An interface phenylalanine near the start of the target chain was the landmark of this site, which lay along a β-strand in the lipoyl-binding domain of glycine cleavage system H protein from Kocuria rhizophila. All structures and binding effects described here were predicted, and none was measured.

Target sequence: TFKVGITDHAQSELGEVVFVQLPEVGDTVTAGDVVGEIESTKSVSDLFAPVTGEIVSVNDELADNPGLLNEAPYEAGWLFTVR

Starting minibinder, 67 residues: QPKYMFVYIRPEGEPDGPINLDMSEDMTKEEFLKWVKENQGEAWEWLKENYPDIYKQLMDLIDRFFQ

Backbone model:
């Protein structure tokens, strides 16, 4: 499986994240396609899939704690996994 | 084609940490690949050895992003 998230550069550019829309477990995604969105106090950005595959898990904590993308993008702030 | 893509992937078992896809229209493909070689070369070589299909997908994505 492959864990996907936003980079530290991305969270810095976005500013304070207030909402994350993720794909659903079981969805098939294609590399380069929009699969969700990230909303910050500054803007709304599309979330792109980097690889083709099936969504295995999503980070359920982001609904209540979207700021995890700012605080720990590589750790607690992951988005979804793909196989 | 998107003007930027700022995500990472982290394959299960990959020893060197996340593989960043920080691409923007401000740079050339050559500049991006140079950064990759200098900063993430071991991670990308591991990916090429262990997940060649995913490596190919990423290289195709990079090509499409930059033209």
């Amino acid at each position: 499986t492959f864990k996907v998230g936003i980079t530290d550069h991305a969270q810095s550019e976005l500013g304070e994240v207030v909402f994350v829309q993720l794909p659903e477990v079981g969805d098939t995604v294609t590399a380069g396609d929009v699969v969700g969105e990230i909303e910050s106090t500054k803007s709304v950005s599309d979330l792109f899939a980097p690889v083709t595959g099936e969504i295995v898990s999503v980070n359920d904590e982001l609904a209540d704690n979207p700021g995890l993308l700012n605080e720990a993008p590589y750790e607690a702030g992951w988005l979804f996994t793909v196989r | 084609q998107p003007k930027y893509m700022f995500v990472y992937i982290r394959p299960e078992g990959e020893p060197d940490g996340p593989i960043n896809l920080d691409m923007s229209e401000d740079m050339t493909k050559e500049e991006f690949l140079k950064w990759v070689k200098e900063n993430q070369g071991e991670a990308w070589e591991w990916l090429k050895e262990n997940y060649p299909d995913i490596y190919k997908q990423l290289m195709d994505l990079i090509d499409r992003f930059f033209q």

The binder's first strand paired with the target through backbone hydrogen bonds to Lys3, Gly5 and Thr7, while its second helix lay against the target's Phe2, Pro50 and Val51. Each trial made substitutions in the template, the best design up to that point, and was compared with it.

## Trial 1: Tyr8Arg + Asp22Glu

In the binder's first strand, Tyr8 touched target Val4 through Thr7, Pro73 and Tyr74, and hydrogen-bonded to the backbones of Gly5 and Pro73. Asp22, in the second strand, bonded to target Thr7 and touched His9. With Tyr8Arg + Asp22Glu, predicted affinity was far lower, and no reliable complex emerged. Losing the well-packed ring was a plausible cause, though the substitutions were not tested separately.

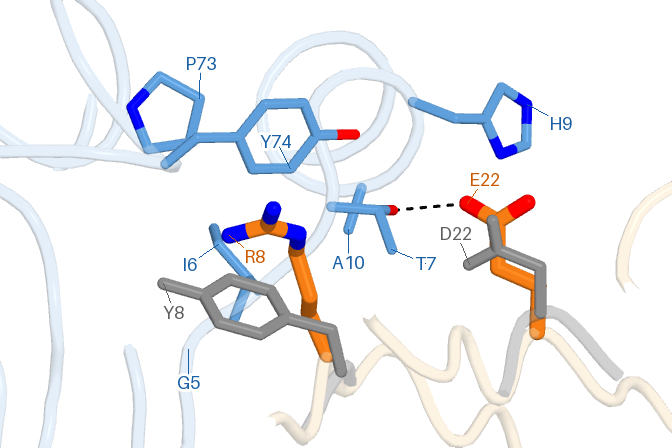
Tyr8Arg + Asp22Glu near target Thr7, His9, Pro73 and Tyr74, with old side chains gray, new ones orange and target residues blue. Dashes in these pictures mark polar contacts in a single prediction; some don't hold up in repeat predictions, and the text doesn't count them.

## Trial 2: Val7Met + Asp22Tyr

This pair enlarged first-strand Val7, which rested on target Pro50, and Asp22, the partner of target Thr7 and His9. Predicted affinity came out far lower, and the binder could not be placed with confidence. Either larger side chain may have crowded the interface.

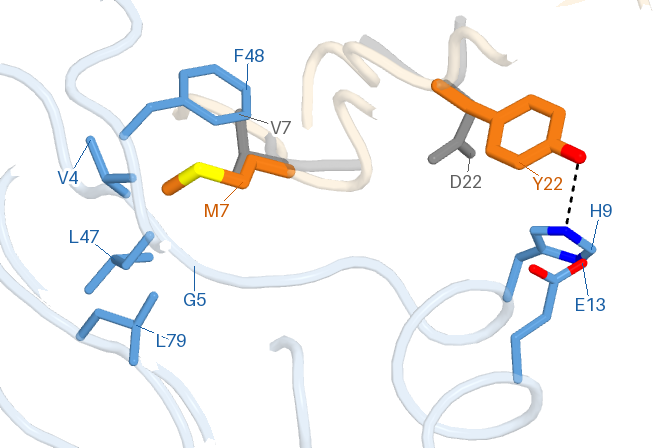
Val7Met + Asp22Tyr with target residues including Val4, His9, Leu47 and Phe48.

## Trial 3: Phe6Tyr

Phe6Tyr added a hydroxyl to a first-strand residue that touched target His9 and Ala10 and paired with the backbone of Thr7. Predicted affinity was about the same, so the template stayed. Tyrosine kept those contacts, suggesting that the hydroxyl added little, and binder Asn20 gained a hydrogen bond to target Tyr74.

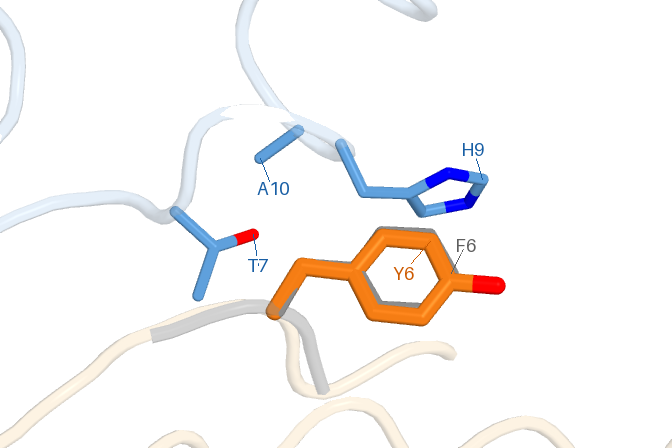
Phe6Tyr beside target Thr7, His9 and Ala10.

## Trial 4: Leu21Phe

Leu21, in the binder's second strand, only grazed target Pro50. Leu21Phe gave lower predicted affinity and was dropped. The ring did settle against Pro50, and binder Leu61 reached target Ala31, so the contacts did not explain the loss.

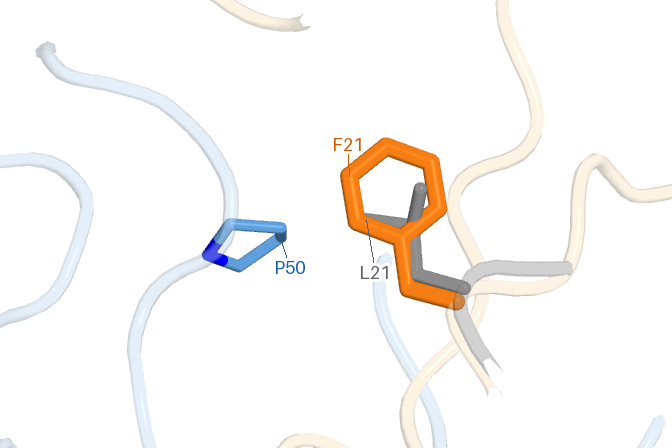
Leu21Phe next to target Pro50.

## Trial 5: Pro11Trp

Pro11Trp put a large aromatic at the end of the first strand, where proline leaned on target Phe2. Predicted affinity hardly moved, and proline was retained. Tryptophan also met Phe2. Binder Arg10 and Asn20 gained hydrogen bonds to target Tyr74, while binder Glu12 lost its backbone bond to target Thr1, changes that may have offset each other.

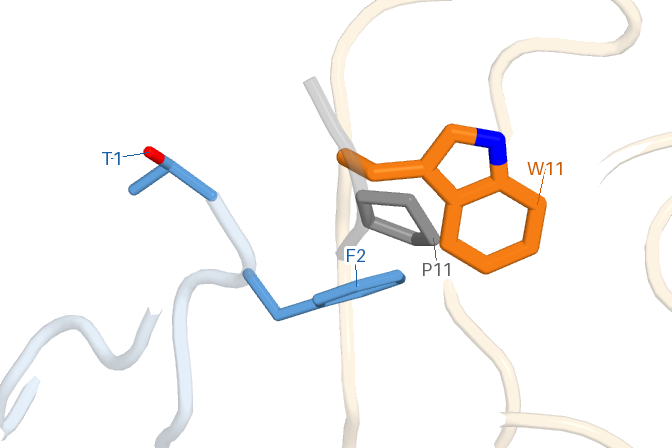
Pro11Trp with target Thr1 and Phe2.

## Trial 6: Phe6Asn + Arg10Tyr + Pro18Arg

Before these substitutions, binder Phe6 touched target His9 and Ala10, Arg10 in the same strand paired with the backbone of target Lys3, and the loop residue Pro18 lay on target Tyr74. Predicted affinity was higher, and all three entered the template.

Asn6 kept the backbone bond to Thr7 and the Ala10 contact but left His9. Tyr10 added packing against Lys3, and Arg18 stayed on Tyr74. Binder Ile9 also reached target Val4 and Val51, and binder Glu12 settled against target Thr1. An aromatic ring suits the hydrocarbon stem of lysine and may have tightened the strand pairing, but no single substitution could be credited.

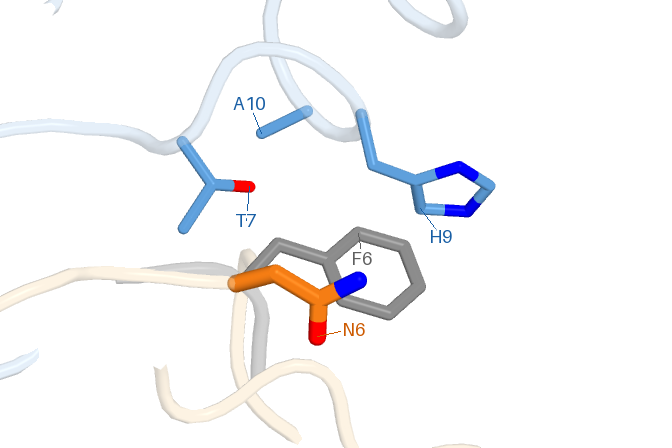
Phe6Asn beside target Thr7, His9 and Ala10.

## Trial 7: Pro11Tyr

Tyrosine replaced the binder proline that sat against target Phe2. The result was lower predicted affinity. Tyr11 still touched Phe2, but binder Ile9 lost target Val4 and Val51, and binder Glu12 no longer packed against target Thr1. The substitution probably shifted its neighbours.

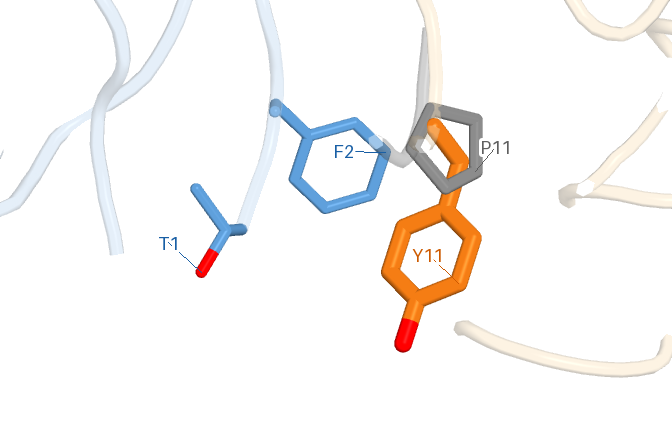
Pro11Tyr with target Thr1 and Phe2.

## Trial 8: Pro11Ile

Pro11Ile offered target Phe2 a branched aliphatic side chain in place of the proline ring. Predicted affinity was lower, leaving the template unchanged. The Phe2 contact survived, but binder Ile9 again lost target Val4 and Val51, and binder Glu12 lost target Lys3. Proline's constrained backbone may have supported this Ile9 packing, which the earlier template had lacked when it tolerated tryptophan.

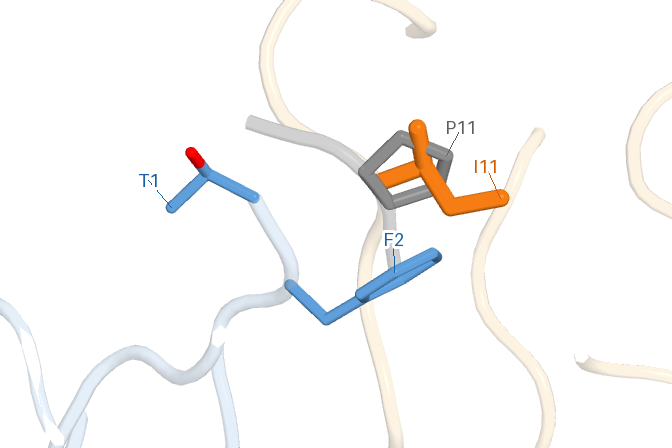
Pro11Ile with target Thr1 and Phe2.

## Trial 9: Tyr8Lys

Tyr8Lys exchanged the binder ring that spanned the target's strand, Pro73 and Tyr74 for a flexible, charged chain. Predicted affinity was far lower. Lysine kept the hydrogen bonds to Gly5 and Pro73 but packed only against Gly5 and Tyr74, and binder Pro2, Ile9 and Glu12 lost contacts too. As the bonds survived, the ring's broad packing was probably what mattered, consistent with the arginine result in trial 1.

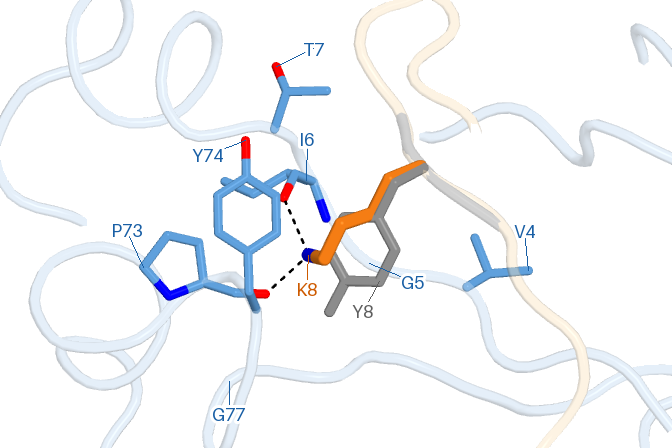
Tyr8Lys among target Val4 through Thr7, Pro73 and Tyr74.

## Trial 10: Tyr4Ser

Early in the first strand, binder Tyr4 only brushed target Phe48. Shrinking it to serine led to higher predicted affinity, and Tyr4Ser joined the template. Serine was just as marginal against Phe48, so the contacts offered no explanation for the gain.

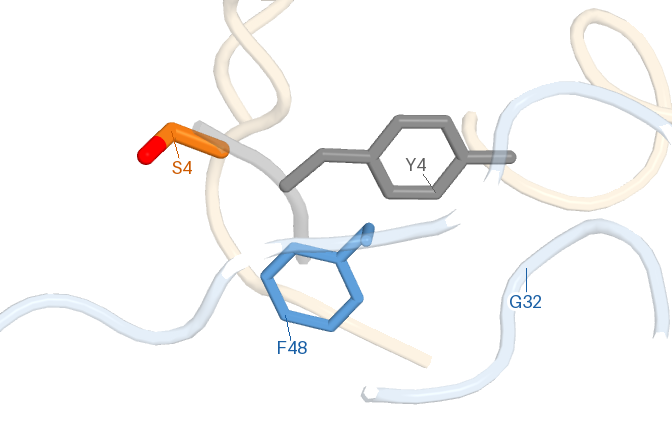
Tyr4Ser near target Gly32 and Phe48.

## Trial 11: Asn20Val + Val36Ala

Second-strand Asn20 touched target Thr7 and hydrogen-bonded to Tyr74, whereas Val36, in the binder's first helix, had no lasting target contact. Predicted affinity was higher with Asn20Val + Val36Ala, and both were carried forward. Val20 merely skimmed Thr7 and Tyr74, and Ala36 remained off the interface. Valine's preference for strands may have steadied the binder, although Ala36 could also have been responsible.

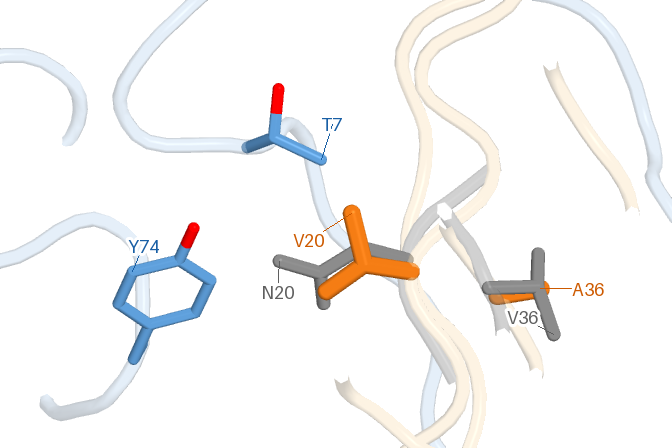
Asn20Val + Val36Ala, shown with target Thr7 and Tyr74.

## Trial 12: Ile9Glu

Ile9Glu introduced a carboxylate where the binder's first strand met target Phe2, Val4, Pro50 and Val51. The variant had far lower predicted affinity and no dependable binding position. The likely reason was the cost of burying a charge among nonpolar side chains.

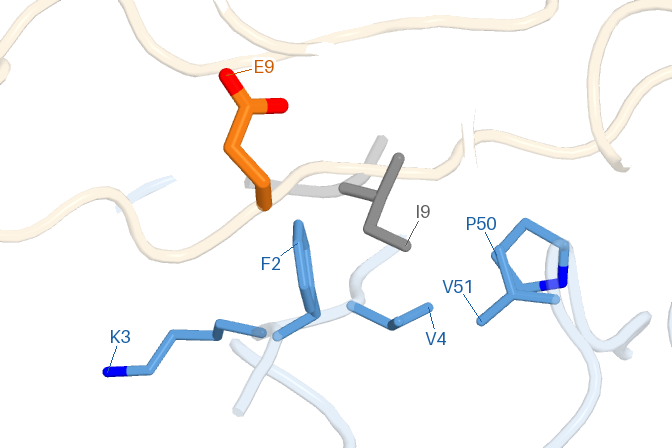
Ile9Glu overlaid on the template's pose, among target Phe2, Val4, Pro50 and Val51.

## Trial 13: Glu14Arg + Asp26Glu

Both substitutions fell in binder loops, at residues with no persistent target contact. Predicted affinity was essentially unchanged, and neither was kept. The new side chains did not engage the target either, which probably explained why even a charge reversal made little difference.

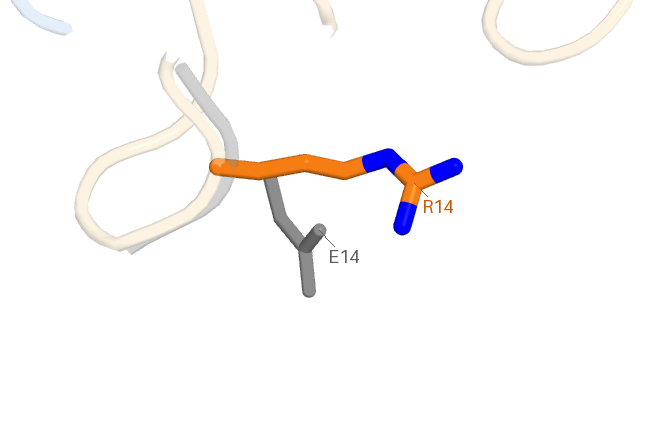
Glu14Arg, with no target residue near enough to draw.

## Trial 14: Ile9Thr + Glu12Arg

Binder Ile9 occupied the nonpolar patch around target Phe2 and Val51. Glu12, in the following loop, hydrogen-bonded to target Thr1 and touched Thr1, Lys3 and Thr81. Ile9Thr + Glu12Arg left predicted affinity far lower. Thr9 bonded to the backbone of Lys3 but retained only Pro50 from the patch, Arg12 made no stable contact, and binder Gln57 lost its packing on Val51. Reduced hydrophobic burial and repulsion between arginine and Lys3 may both have contributed.

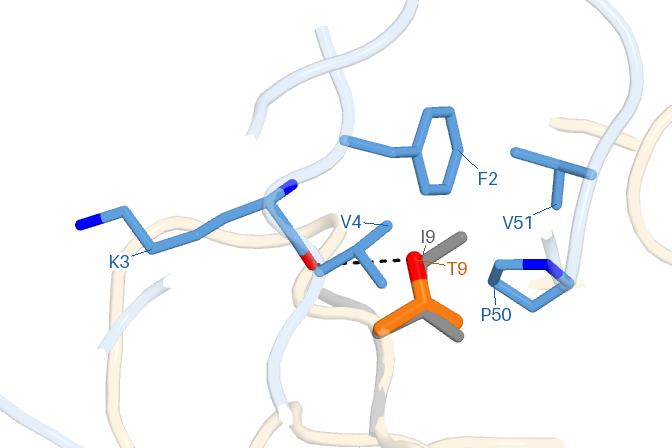
Ile9Thr among target Phe2, Lys3, Val4, Pro50 and Val51.

## Trial 15: Ser4Val + Pro11Ala + Gln57Thr

In the template, Ser4 grazed target Phe48, Pro11 rested on target Phe2, and second-helix Gln57 touched target Val51 and bonded to the backbone of Thr52. Together the substitutions gave far lower predicted affinity. The new residues kept similar packing, but Thr57 lacked the hydrogen bond, and binder Glu12 lost target Thr81. Threonine was probably too short to reach, though losing proline or serine may have mattered as much.

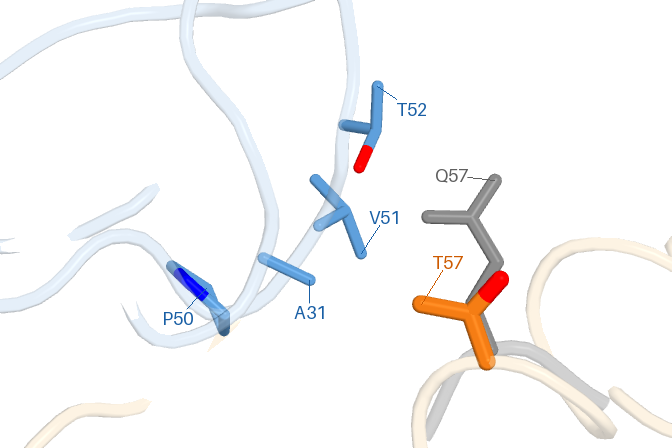
Gln57Thr near target Ala31, Pro50, Val51 and Thr52.

## Trial 16: Gly17Ala + Glu45Asp + Leu47Val

Binder Gly17, in a loop, and Glu45, in the first helix, had no regular target partner, while Leu47 in that helix lightly touched target Phe2. Predicted affinity stayed about level, and the template stood. None of the new residues held a target contact, suggesting that these positions were peripheral.

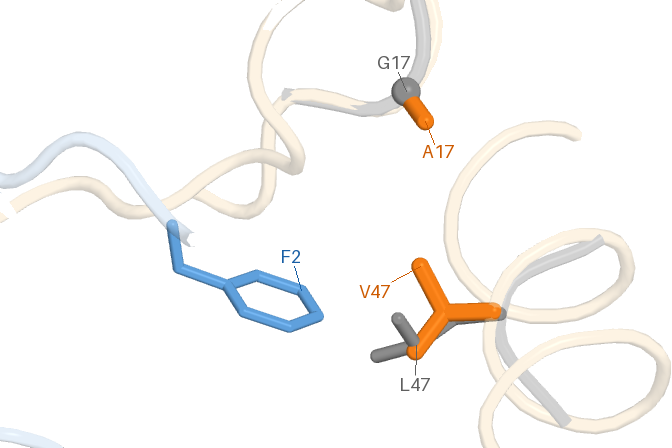
Leu47Val and Gly17Ala, shown with target Phe2.

## The resulting design and the target's preferences

The best design came from trial 11 and carried Tyr4Ser + Phe6Asn + Arg10Tyr + Pro18Arg + Asn20Val + Val36Ala. Its predicted affinity was far higher than that of the starting design, and its interface was modelled with confidence.

Final sequence: QPKSMNVYIYPEGEPDGRIVLDMSEDMTKEEFLKWAKENQGEAWEWLKENYPDIYKQLMDLIDRFFQ

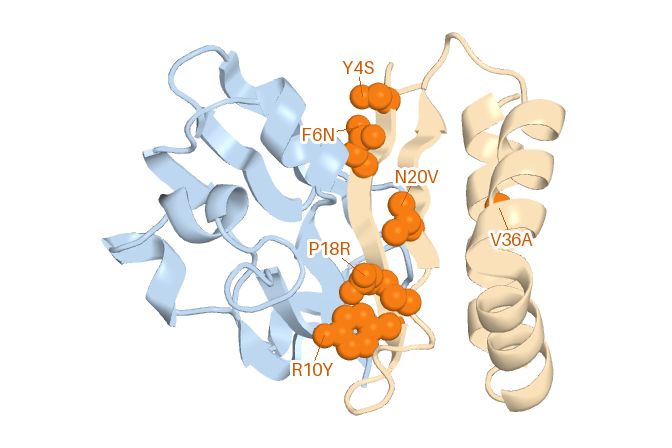
The whole final complex, with the target pale blue, the binder pale orange and side chains that differ from the start as orange spheres.

The predictions favored a binder strand paired with the target backbone from Thr1 to Thr7 and anchored by two side chains: an aromatic Tyr8 reaching target Pro73 and Tyr74, and a hydrophobic Ile9 among target Phe2, Val4, Pro50 and Val51. No replacement improved on binder Pro11. Tyr10 against target Lys3, and hydrogen bonds from binder Glu12, Asp22 and Gln57 to target Thr1, Thr7 and Thr52 respectively, supported this core, though those binder positions were only changed in combinations. At the binder's margins, the predictions preferred serine to tyrosine at position 4 and accepted asparagine at 6 and valine at 20.

They argued against charged residues at binder positions 8 and 9 and phenylalanine at 21 and, less certainly, against a small polar residue at 9, arginine at 12, a shorter side chain at 57 and larger ones at 7 and 22.